Scientist: The target is an HMA domain-containing protein from Bacteroidota: METKTFTFKTNINCGGCIAKVTPFLDEVKGISNWNVDTENKNKILTVVSDGITESEVIDTVQKAGFKIETI

The starting antibody Fv, with VH and VL each numbered sequentially, is: VH: EVQLVQSGAEVKKPGESLKISCKGSGYTFTDDYIGWVRQMPGKGLEWMGYISPDDSETRYSEKFKVQVTISADKSISTAYLQWSSLKASDTAMYYCARYPMDGAFPTGLDVWGQGTLVTVSS VL: DIVMTQTPLSLSVTPGQPASISCRSSQSVKYNPNFQSLHWYLQKPGQSPQLLIYEASNRYSGVPDRFSGSGSGTDFTLKISRVEAEDVGVYYCMQTLEEVITFGQGTKVEIK

Structure prediction before any mutation:
Amino acid sequence: METKTFTFKTNINCGGCIAKVTPFLDEVKGISNWNVDTENKNKILTVVSDGITESEVIDTVQKAGFKIETI
Amino acid sequence: EVQLVQSGAEVKKPGESLKISCKGSGYTFTDDYIGWVRQMPGKGLEWMGYISPDDSETRYSEKFKVQVTISADKSISTAYLQWSSLKASDTAMYYCARYPMDGAFPTGLDVWGQGTLVTVSS
Amino acid sequence: DIVMTQTPLSLSVTPGQPASISCRSSQSVKYNPNFQSLHWYLQKPGQSPQLLIYEASNRYSGVPDRFSGSGSGTDFTLKISRVEAEDVGVYYCMQTLEEVITFGQGTKVEIK
Repeated sequence: METKTFTFKTNINCGGCIAKVTPFLDEVKGISNWNVDTENKNKILTVVSDGITESEVIDTVQKAGFKIETI
Repeated sequence: EVQLVQSGAEVKKPGESLKISCKGSGYTFTDDYIGWVRQMPGKGLEWMGYISPDDSETRYSEKFKVQVTISADKSISTAYLQWSSLKASDTAMYYCARYPMDGAFPTGLDVWGQGTLVTVSS
Repeated sequence: DIVMTQTPLSLSVTPGQPASISCRSSQSVKYNPNFQSLHWYLQKPGQSPQLLIYEASNRYSGVPDRFSGSGSGTDFTLKISRVEAEDVGVYYCMQTLEEVITFGQGTKVEIK
């Protein structure tokens, strides 16, 4: 079992932004859980991975129309 | 009203130190980054770097990173640009400007200070 | 660094006529479908720069609607539909895509 937690800074600012990114992230096999802390100024996305890479998370969020960068 | 007010003009000699200031008002100073921009006489704009006043995280243009220090004191809503040893080639107008933030990402520079003219001559 | 190249570097315009300024980047400043990390500024004589257009096409608050921005990727245009005397100054494009932020060289606009 190899579970990894990734964190990213984003511009996923609000509930509407979360709703927009949700279908993209929920479609990804290998993400067991994720959340966005919109109260943090850096809008931290946390992803618990069951096999997905950081690069694949980045690509997914960018396809959803948001900015993302590794911490 | 969002304002950035810079310290007054400086006339200095080569080798002297200098610290100029940029005080923000009308907004929560720690919410947005502050950038510094140089304009040499008759020339265009050059980005020098920026700072997050909240945690003092800085980014420098490669050209300027060994020439200046960018700092902030969030308790008095003030950012600083400082030289340890001025050169005649540092003669320029220096602007501070605010980055509105889109989450973690600075966008364009929206509010600019009035500028601080620094003249370095013997 | 992403190099920003403006053309023309100088422009004389008859009052009331349109003006157009080009900004070309050495690589795409398109972050994703929603964001063009390209901004336009005007520095009037003796003044600080002021933001005109952010994210390629959005007018900043208080900017007259005769100013418009367009373009994507590497090629961007600022247009002034009818130049007025108060529009004289130097126009700059600026990119914010990478950690290193860069300005174009500037385009001086004069009334003829």

Colleague: Every structure and outcome here is a model's prediction rather than a measurement.

Scientist: VL Glu99 in CDR-L3 sits near the target's Glu69, a like charge. Does E99L weaken the interaction?

Colleague: Yes, it is predicted to weaken it greatly, leaving no reliable pose. Removing a repulsion ought to help, so the contacts don't explain this.

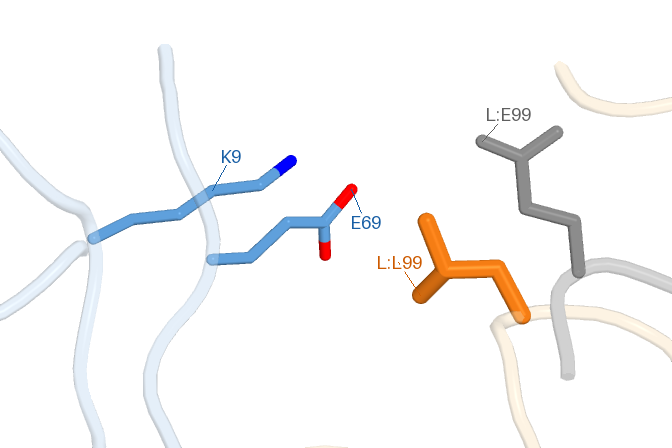
VL E99L overlaid on the baseline pose near target Lys9 and Glu69, with the old side chain gray, the new one orange and target residues blue. In every panel, a dashed line is a polar contact in that particular model; the text counts only contacts that most of the models share.

Scientist: VH Asp54 grazes target Lys41. In CDR-L1, Asn32 hydrogen-bonds to the target backbone at Gly65 and Phe66, and Phe35 rests against target Lys67. Is VH D54M with VL N32Y and F35Q an upgrade or a downgrade?

Colleague: A large predicted downgrade, with no dependable placement. Disrupting CDR-L1's hold could be responsible, but the three changes aren't separated.

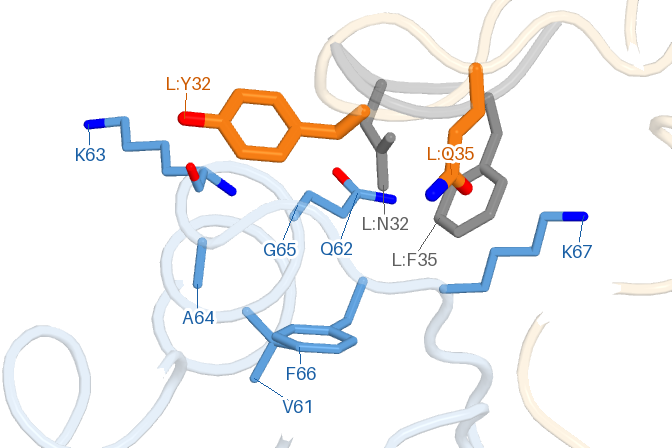
VL N32Y and F35Q overlaid on the baseline pose near target Gly65, Phe66 and Lys67.

Scientist: VH Asp32 in CDR-H1 makes no lasting target contact. If I introduce D32Y, does binding go down?

Colleague: Yes, predicted binding drops sharply, and the pose becomes uncertain. The contacts offer no explanation.

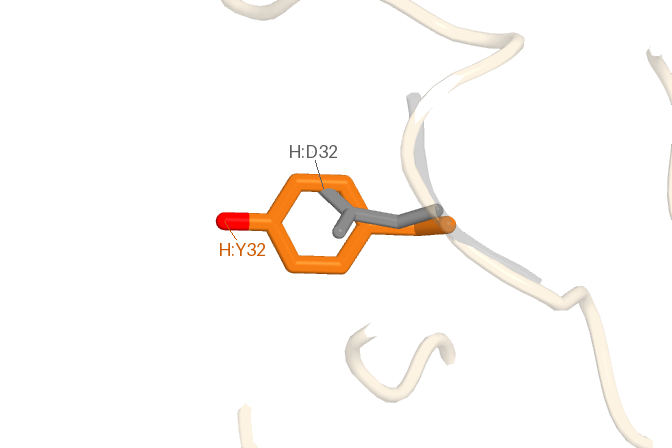
VH D32Y overlaid on the baseline pose, with no target residue close enough to draw.

Scientist: VH Ala104 in CDR-H3 nestles against target Lys9 and Asn42, with a backbone-to-backbone hydrogen bond to Thr10. Is A104S likely to harm binding?

Colleague: Yes, it is expected to be very harmful, and no convincing complex emerges. The site may be too snug for even an added hydroxyl.

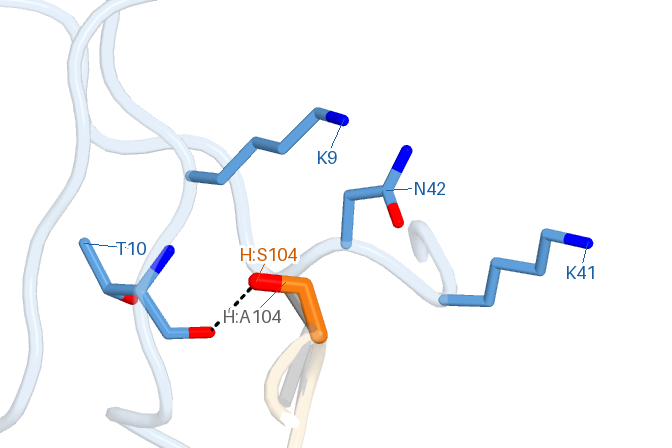
VH A104S beside target Lys9, Thr10 and Asn42.

Scientist: In the same loop, VH Asp102 hydrogen-bonds to target Asn11 and Asn13. Can you tell me how binding shifts, if at all, with D102H?

Colleague: It shifts far downward in the prediction, without a settled pose. A bulkier histidine probably can't reproduce the carboxylate's hydrogen bonds to those amides.

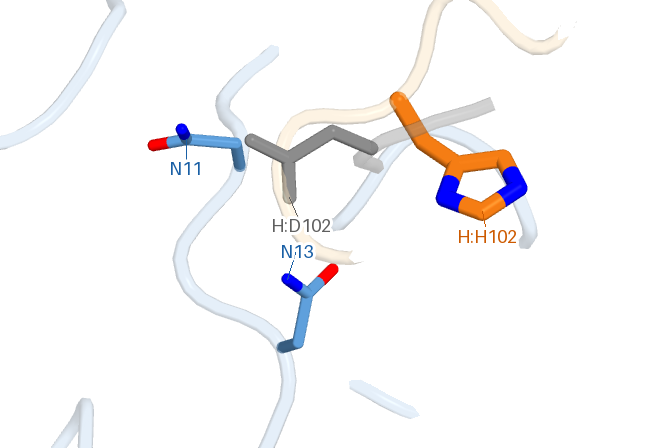
VH D102H overlaid on the baseline pose near target Asn11 and Asn13.

Scientist: Verdict on VL F35S, which replaces the ring lying against target Lys67?

Colleague: Strongly detrimental, as modelled, with no trustworthy placement. The ring likely covers the hydrocarbon part of the lysine, which small, polar serine cannot do.

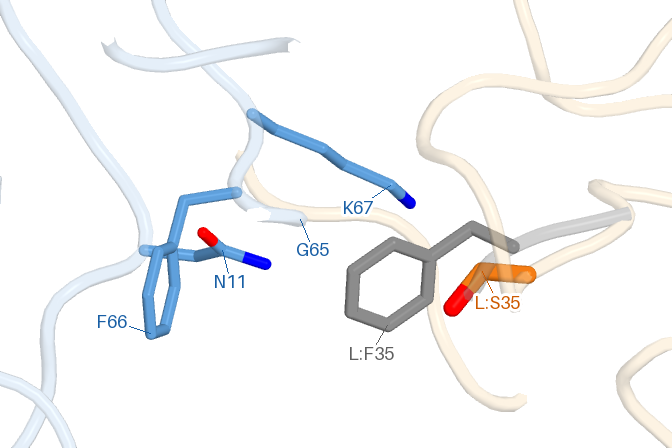
VL F35S overlaid on the baseline pose near target Phe66 and Lys67.

Scientist: VH Ser52 in CDR-H2 hydrogen-bonds to target Lys41. Does S52D weaken the interaction?

Colleague: No, the predicted interaction tightens. Asp52 forms a salt bridge with that lysine, plausibly adding charge attraction where a short polar side chain already fits. This variant becomes the baseline.

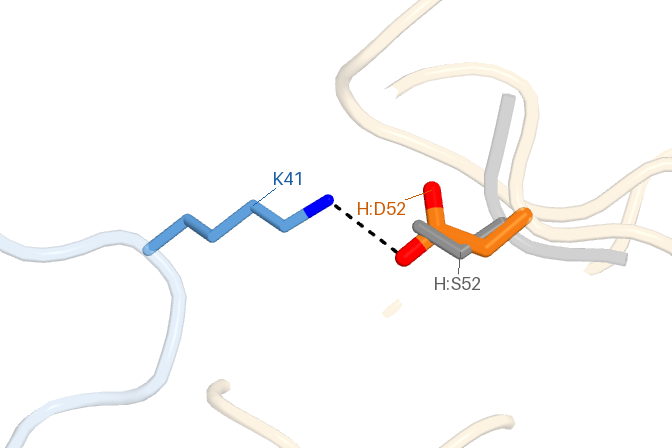
VH S52D beside target Lys41.

Scientist: VL Ile101 in CDR-L3 has no consistent contact with the target. Is I101H an upgrade or a downgrade?

Colleague: A predicted upgrade. The histidine has no consistent contact either, so any effect is presumably indirect. The baseline now carries VH S52D and VL I101H.

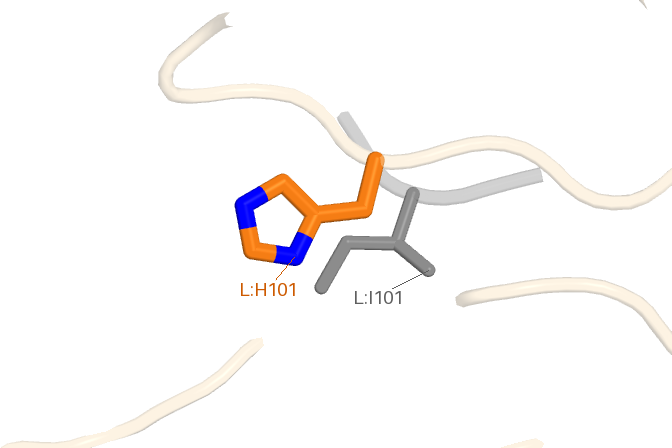
VL I101H, with no target residue close enough to draw.

Scientist: VH Phe105 lies against target Lys9, Thr10, Lys67, Ile68 and Glu69. VH Asp102 bonds to target Asn11 and Asn13, and VH Ala104 to the target's Thr10 backbone. If I combine D102S, A104S and F105L, does binding go down?

Colleague: Yes, computed binding falls steeply, and the pose is unresolved. A104S is already damaging alone, so this says little about the other two, though both plausibly give up useful contacts.

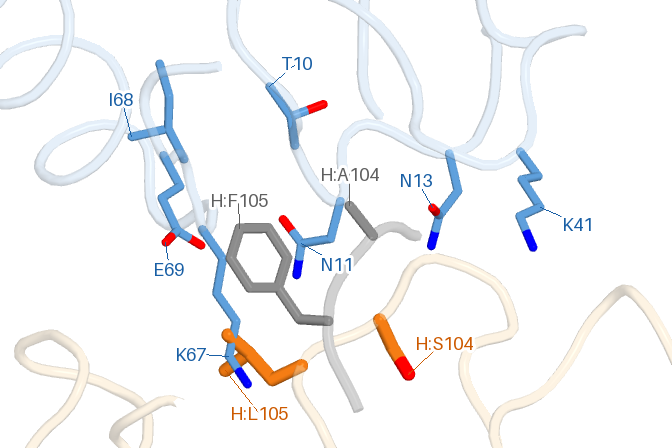
VH F105L and A104S overlaid on the baseline pose near target Thr10, Lys67, Ile68 and Glu69.

Scientist: In this baseline, VL Asn32 hydrogen-bonds to the backbone of target Phe66. Is N32T likely to be harmful?

Colleague: No, it is predicted to be about neutral. Threonine trades that bond for packing against target Gln62, while VL Asn34 loses its hydrogen bond to the target's Gly65 backbone. The packing may offset the losses. The baseline keeps Asn32.

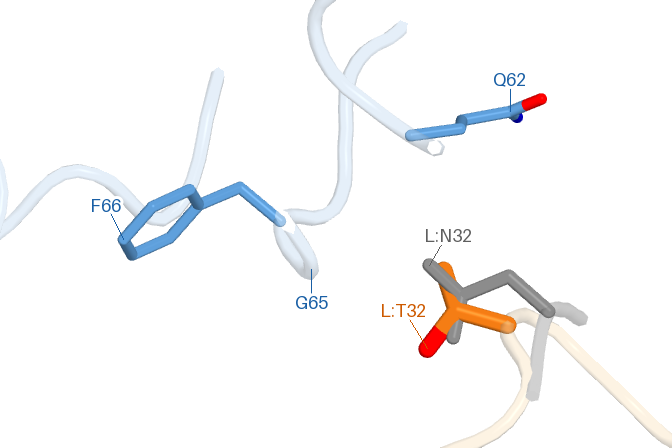
VL N32T beside target Gln62, Gly65 and Phe66.

Scientist: VH Ala104 touches target Lys9, Thr10 and Asn42, whereas VH Pro106 in CDR-H3 and VL Ser37 in CDR-L1 have no stable target partner. How does binding shift, if at all, with A104G, P106K and S37E together?

Colleague: Modelled binding shifts far downward, and the binder sits differently. VH Lys106 forms a salt bridge with target Glu39, but VH Gly104 only brushes target Asn13, Thr38 and Lys43, and VL Glu37 skims target Cys14 and Gly15. Gaining glycine and losing proline may loosen CDR-H3, although no change is isolated here.

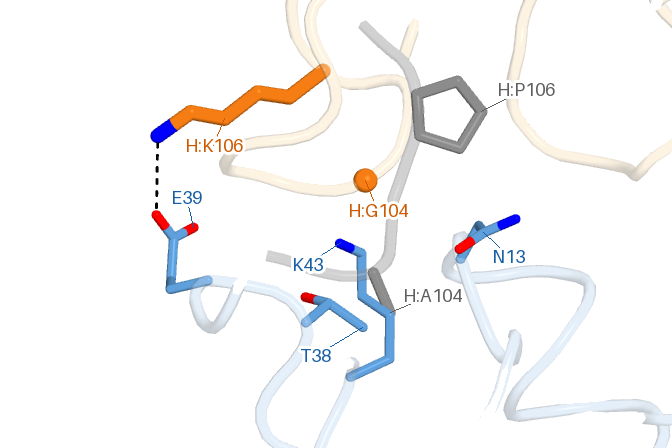
VH A104G and P106K near target Asn13, Thr38, Glu39 and Lys43, with the baseline binder overlaid on the variant's pose.

Scientist: The backbone of VH Thr30 in CDR-H1 hydrogen-bonds to target Lys41, VH Ala104 pairs with target Thr10, and VL Glu55 in CDR-L2 forms a salt bridge with target Lys67. Verdict on T30Y, A104L and E55D together?

Colleague: Severely detrimental in the prediction, with no clear binding mode. Leucine may crowd the alanine's site, and the shorter aspartate may not reach Lys67, but the blame can't be assigned.

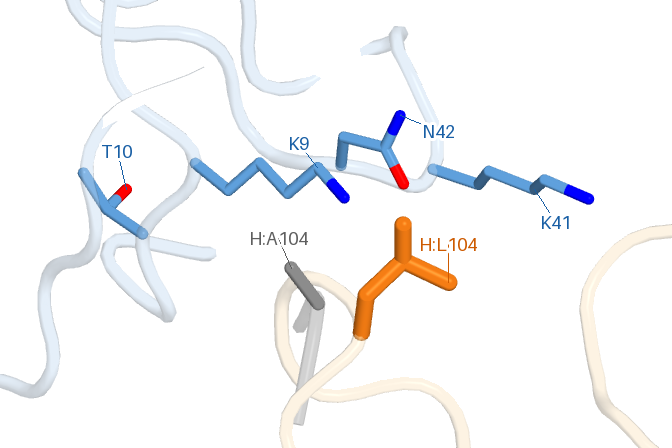
VH A104L beside target Lys9, Thr10 and Asn42.

Scientist: The backbone of VH Gly103 hydrogen-bonds to target Asn13, VH Phe105 spans the target's strands, and VL Phe35 covers target Lys67. Do G103S, F105E and F35Q together weaken the interaction?

Colleague: Yes, the computed interaction is much weaker, and no firm pose remains. Losing both aromatic rings probably strips away packing, and the new glutamate might repel target Glu69. Their separate effects are unknown.

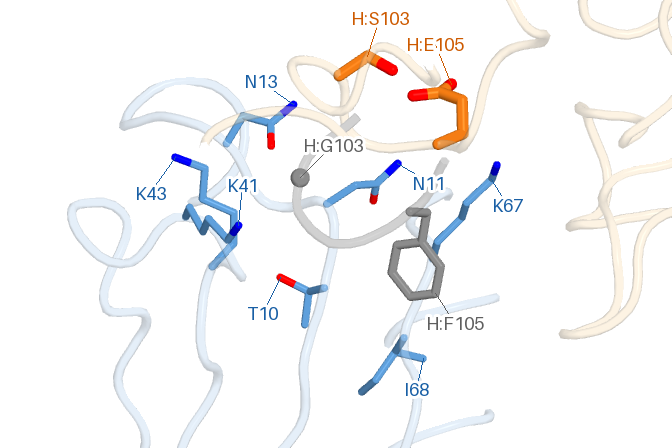
VH F105E and G103S overlaid on the baseline pose near target Thr10, Asn13, Lys67 and Ile68.

Scientist: VL Tyr31 in CDR-L1 leans on target Gln62 and Lys67 and hydrogen-bonds to the Ile68 backbone. Suppose I combine Y31W with VH G103E and VL F35N, whose original residues meet target Asn13 and Lys67, respectively. Upgrade or downgrade?

Colleague: A major predicted downgrade, without a credible complex. Tryptophan lacks tyrosine's hydroxyl, asparagine lacks a ring, and glutamate may not fit where glycine does. Any of these could contribute.

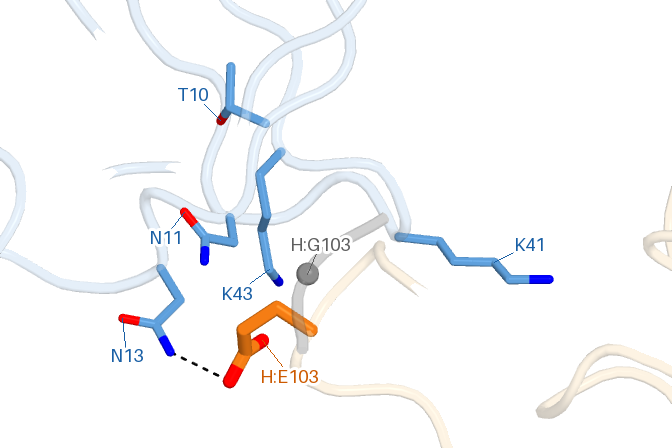
VH G103E beside target Thr10, Asn11 and Asn13.

Scientist: VH Asp52 has its salt bridge with target Lys41. So if I introduce D52R, does binding go down?

Colleague: Yes, it is expected to drop heavily, and the placement becomes unreliable. A long, positive arginine probably repels or crowds the lysine. That fits the predicted order here: aspartate, then serine, then arginine.

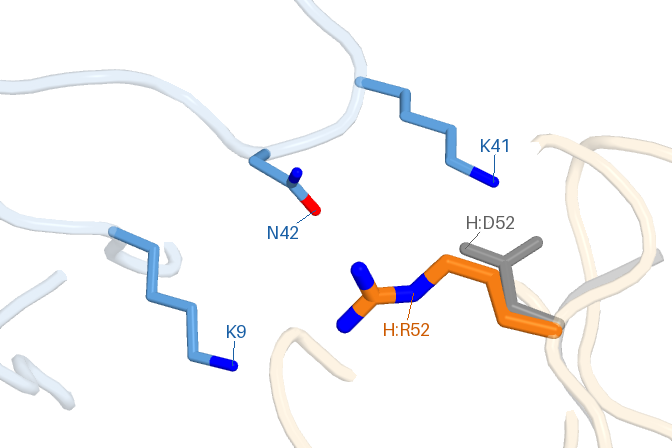
VH D52R overlaid on the baseline pose near target Lys9, Lys41 and Asn42.

Scientist: VH Ala104 still sits against target Lys9 and Asn42 while bonding to Thr10. Is A104V likely to harm binding?

Colleague: Yes, the predicted harm is large, with no well-defined pose. Polar serine and nonpolar valine each fare badly alone, which suggests that size matters more than polarity. Extra bulk may push the paired backbones apart.

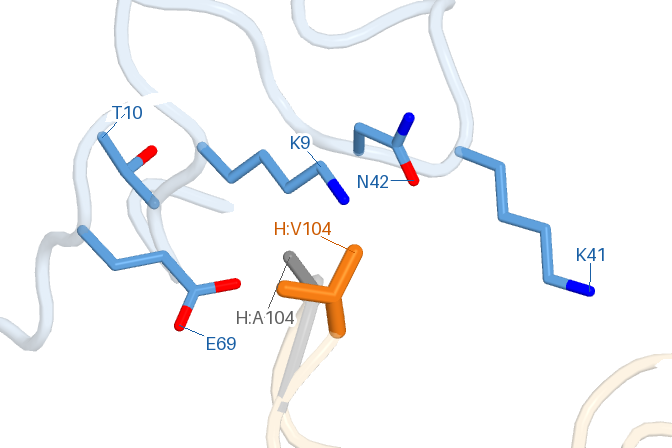
VH A104V beside target Lys9, Thr10 and Asn42.

Scientist: VH Asp32, VH Pro100 in CDR-H3 and VL Ser37 all lack persistent target contacts. How does binding shift, if at all, with VH D32Y and P100K plus VL S37E?

Colleague: Predicted binding shifts upward, and all three join the baseline. VL Glu37 forms a salt bridge with target Lys67, while VH Tyr32 and Lys100 gain no lasting target contact. The bridge is a plausible reason, but no variant isolates it. Context evidently matters, since D32Y fares badly alone in the starting design, as does the earlier combination containing S37E.

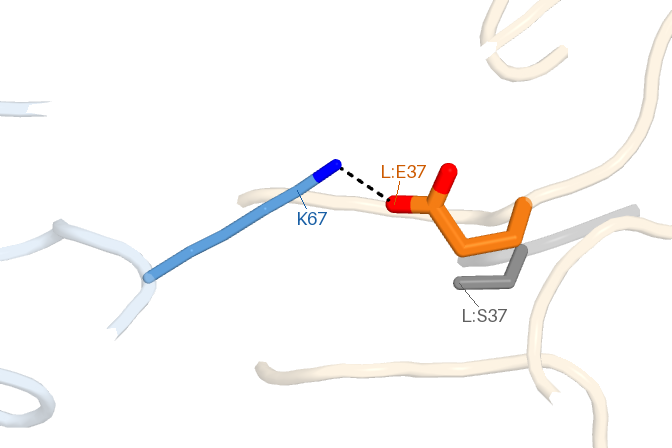
VL S37E beside target Lys67.

Scientist: Which design ranks highest overall?

Colleague: The one carrying VH D32Y, S52D and P100K with VL S37E and I101H. It is predicted to bind far better than the start, with a confidently modelled interface: VH: EVQLVQSGAEVKKPGESLKISCKGSGYTFTDYYIGWVRQMPGKGLEWMGYIDPDDSETRYSEKFKVQVTISADKSISTAYLQWSSLKASDTAMYYCARYKMDGAFPTGLDVWGQGTLVTVSS VL: DIVMTQTPLSLSVTPGQPASISCRSSQSVKYNPNFQELHWYLQKPGQSPQLLIYEASNRYSGVPDRFSGSGSGTDFTLKISRVEAEDVGVYYCMQTLEEVHTFGQGTKVEIK

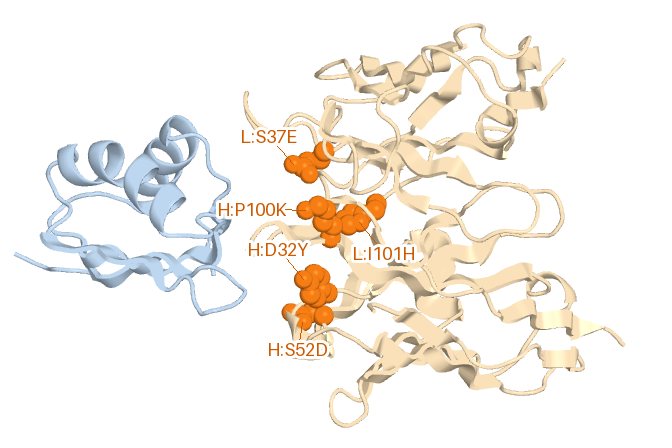
The final complex, with the target pale blue, the binder pale orange and side chains that differ from the start as orange spheres.

Scientist: What does this target want from a binder?

Colleague: The predictions favor acidic side chains around the target's Lys41 and Lys67. VH Asp52 and Asp54 pair with the first, and VL Glu37 and Glu55 with the second. Aromatic VL Tyr31 and Phe35 also lie against Lys67, while VL Tyr31, Asn32 and Asn34 hydrogen-bond to the nearby target backbone. Threonine is tolerated at VL 32.

In CDR-H3, they favor keeping Asp102 and Gly103 for hydrogen bonds to the target loop bearing Asn11 and Asn13, compact Ala104 against the target's Thr10 backbone, and aromatic Phe105 across its strands. The case for Gly103, Phe105 and VL Tyr31 rests on contacts and combined changes only.

They disfavor arginine at VH 52, histidine at VH 102, anything larger than alanine at VH 104, and a small polar residue at VL 35. Leucine at VL 99 also fares poorly, so a nearby like charge is not reason enough to replace a residue.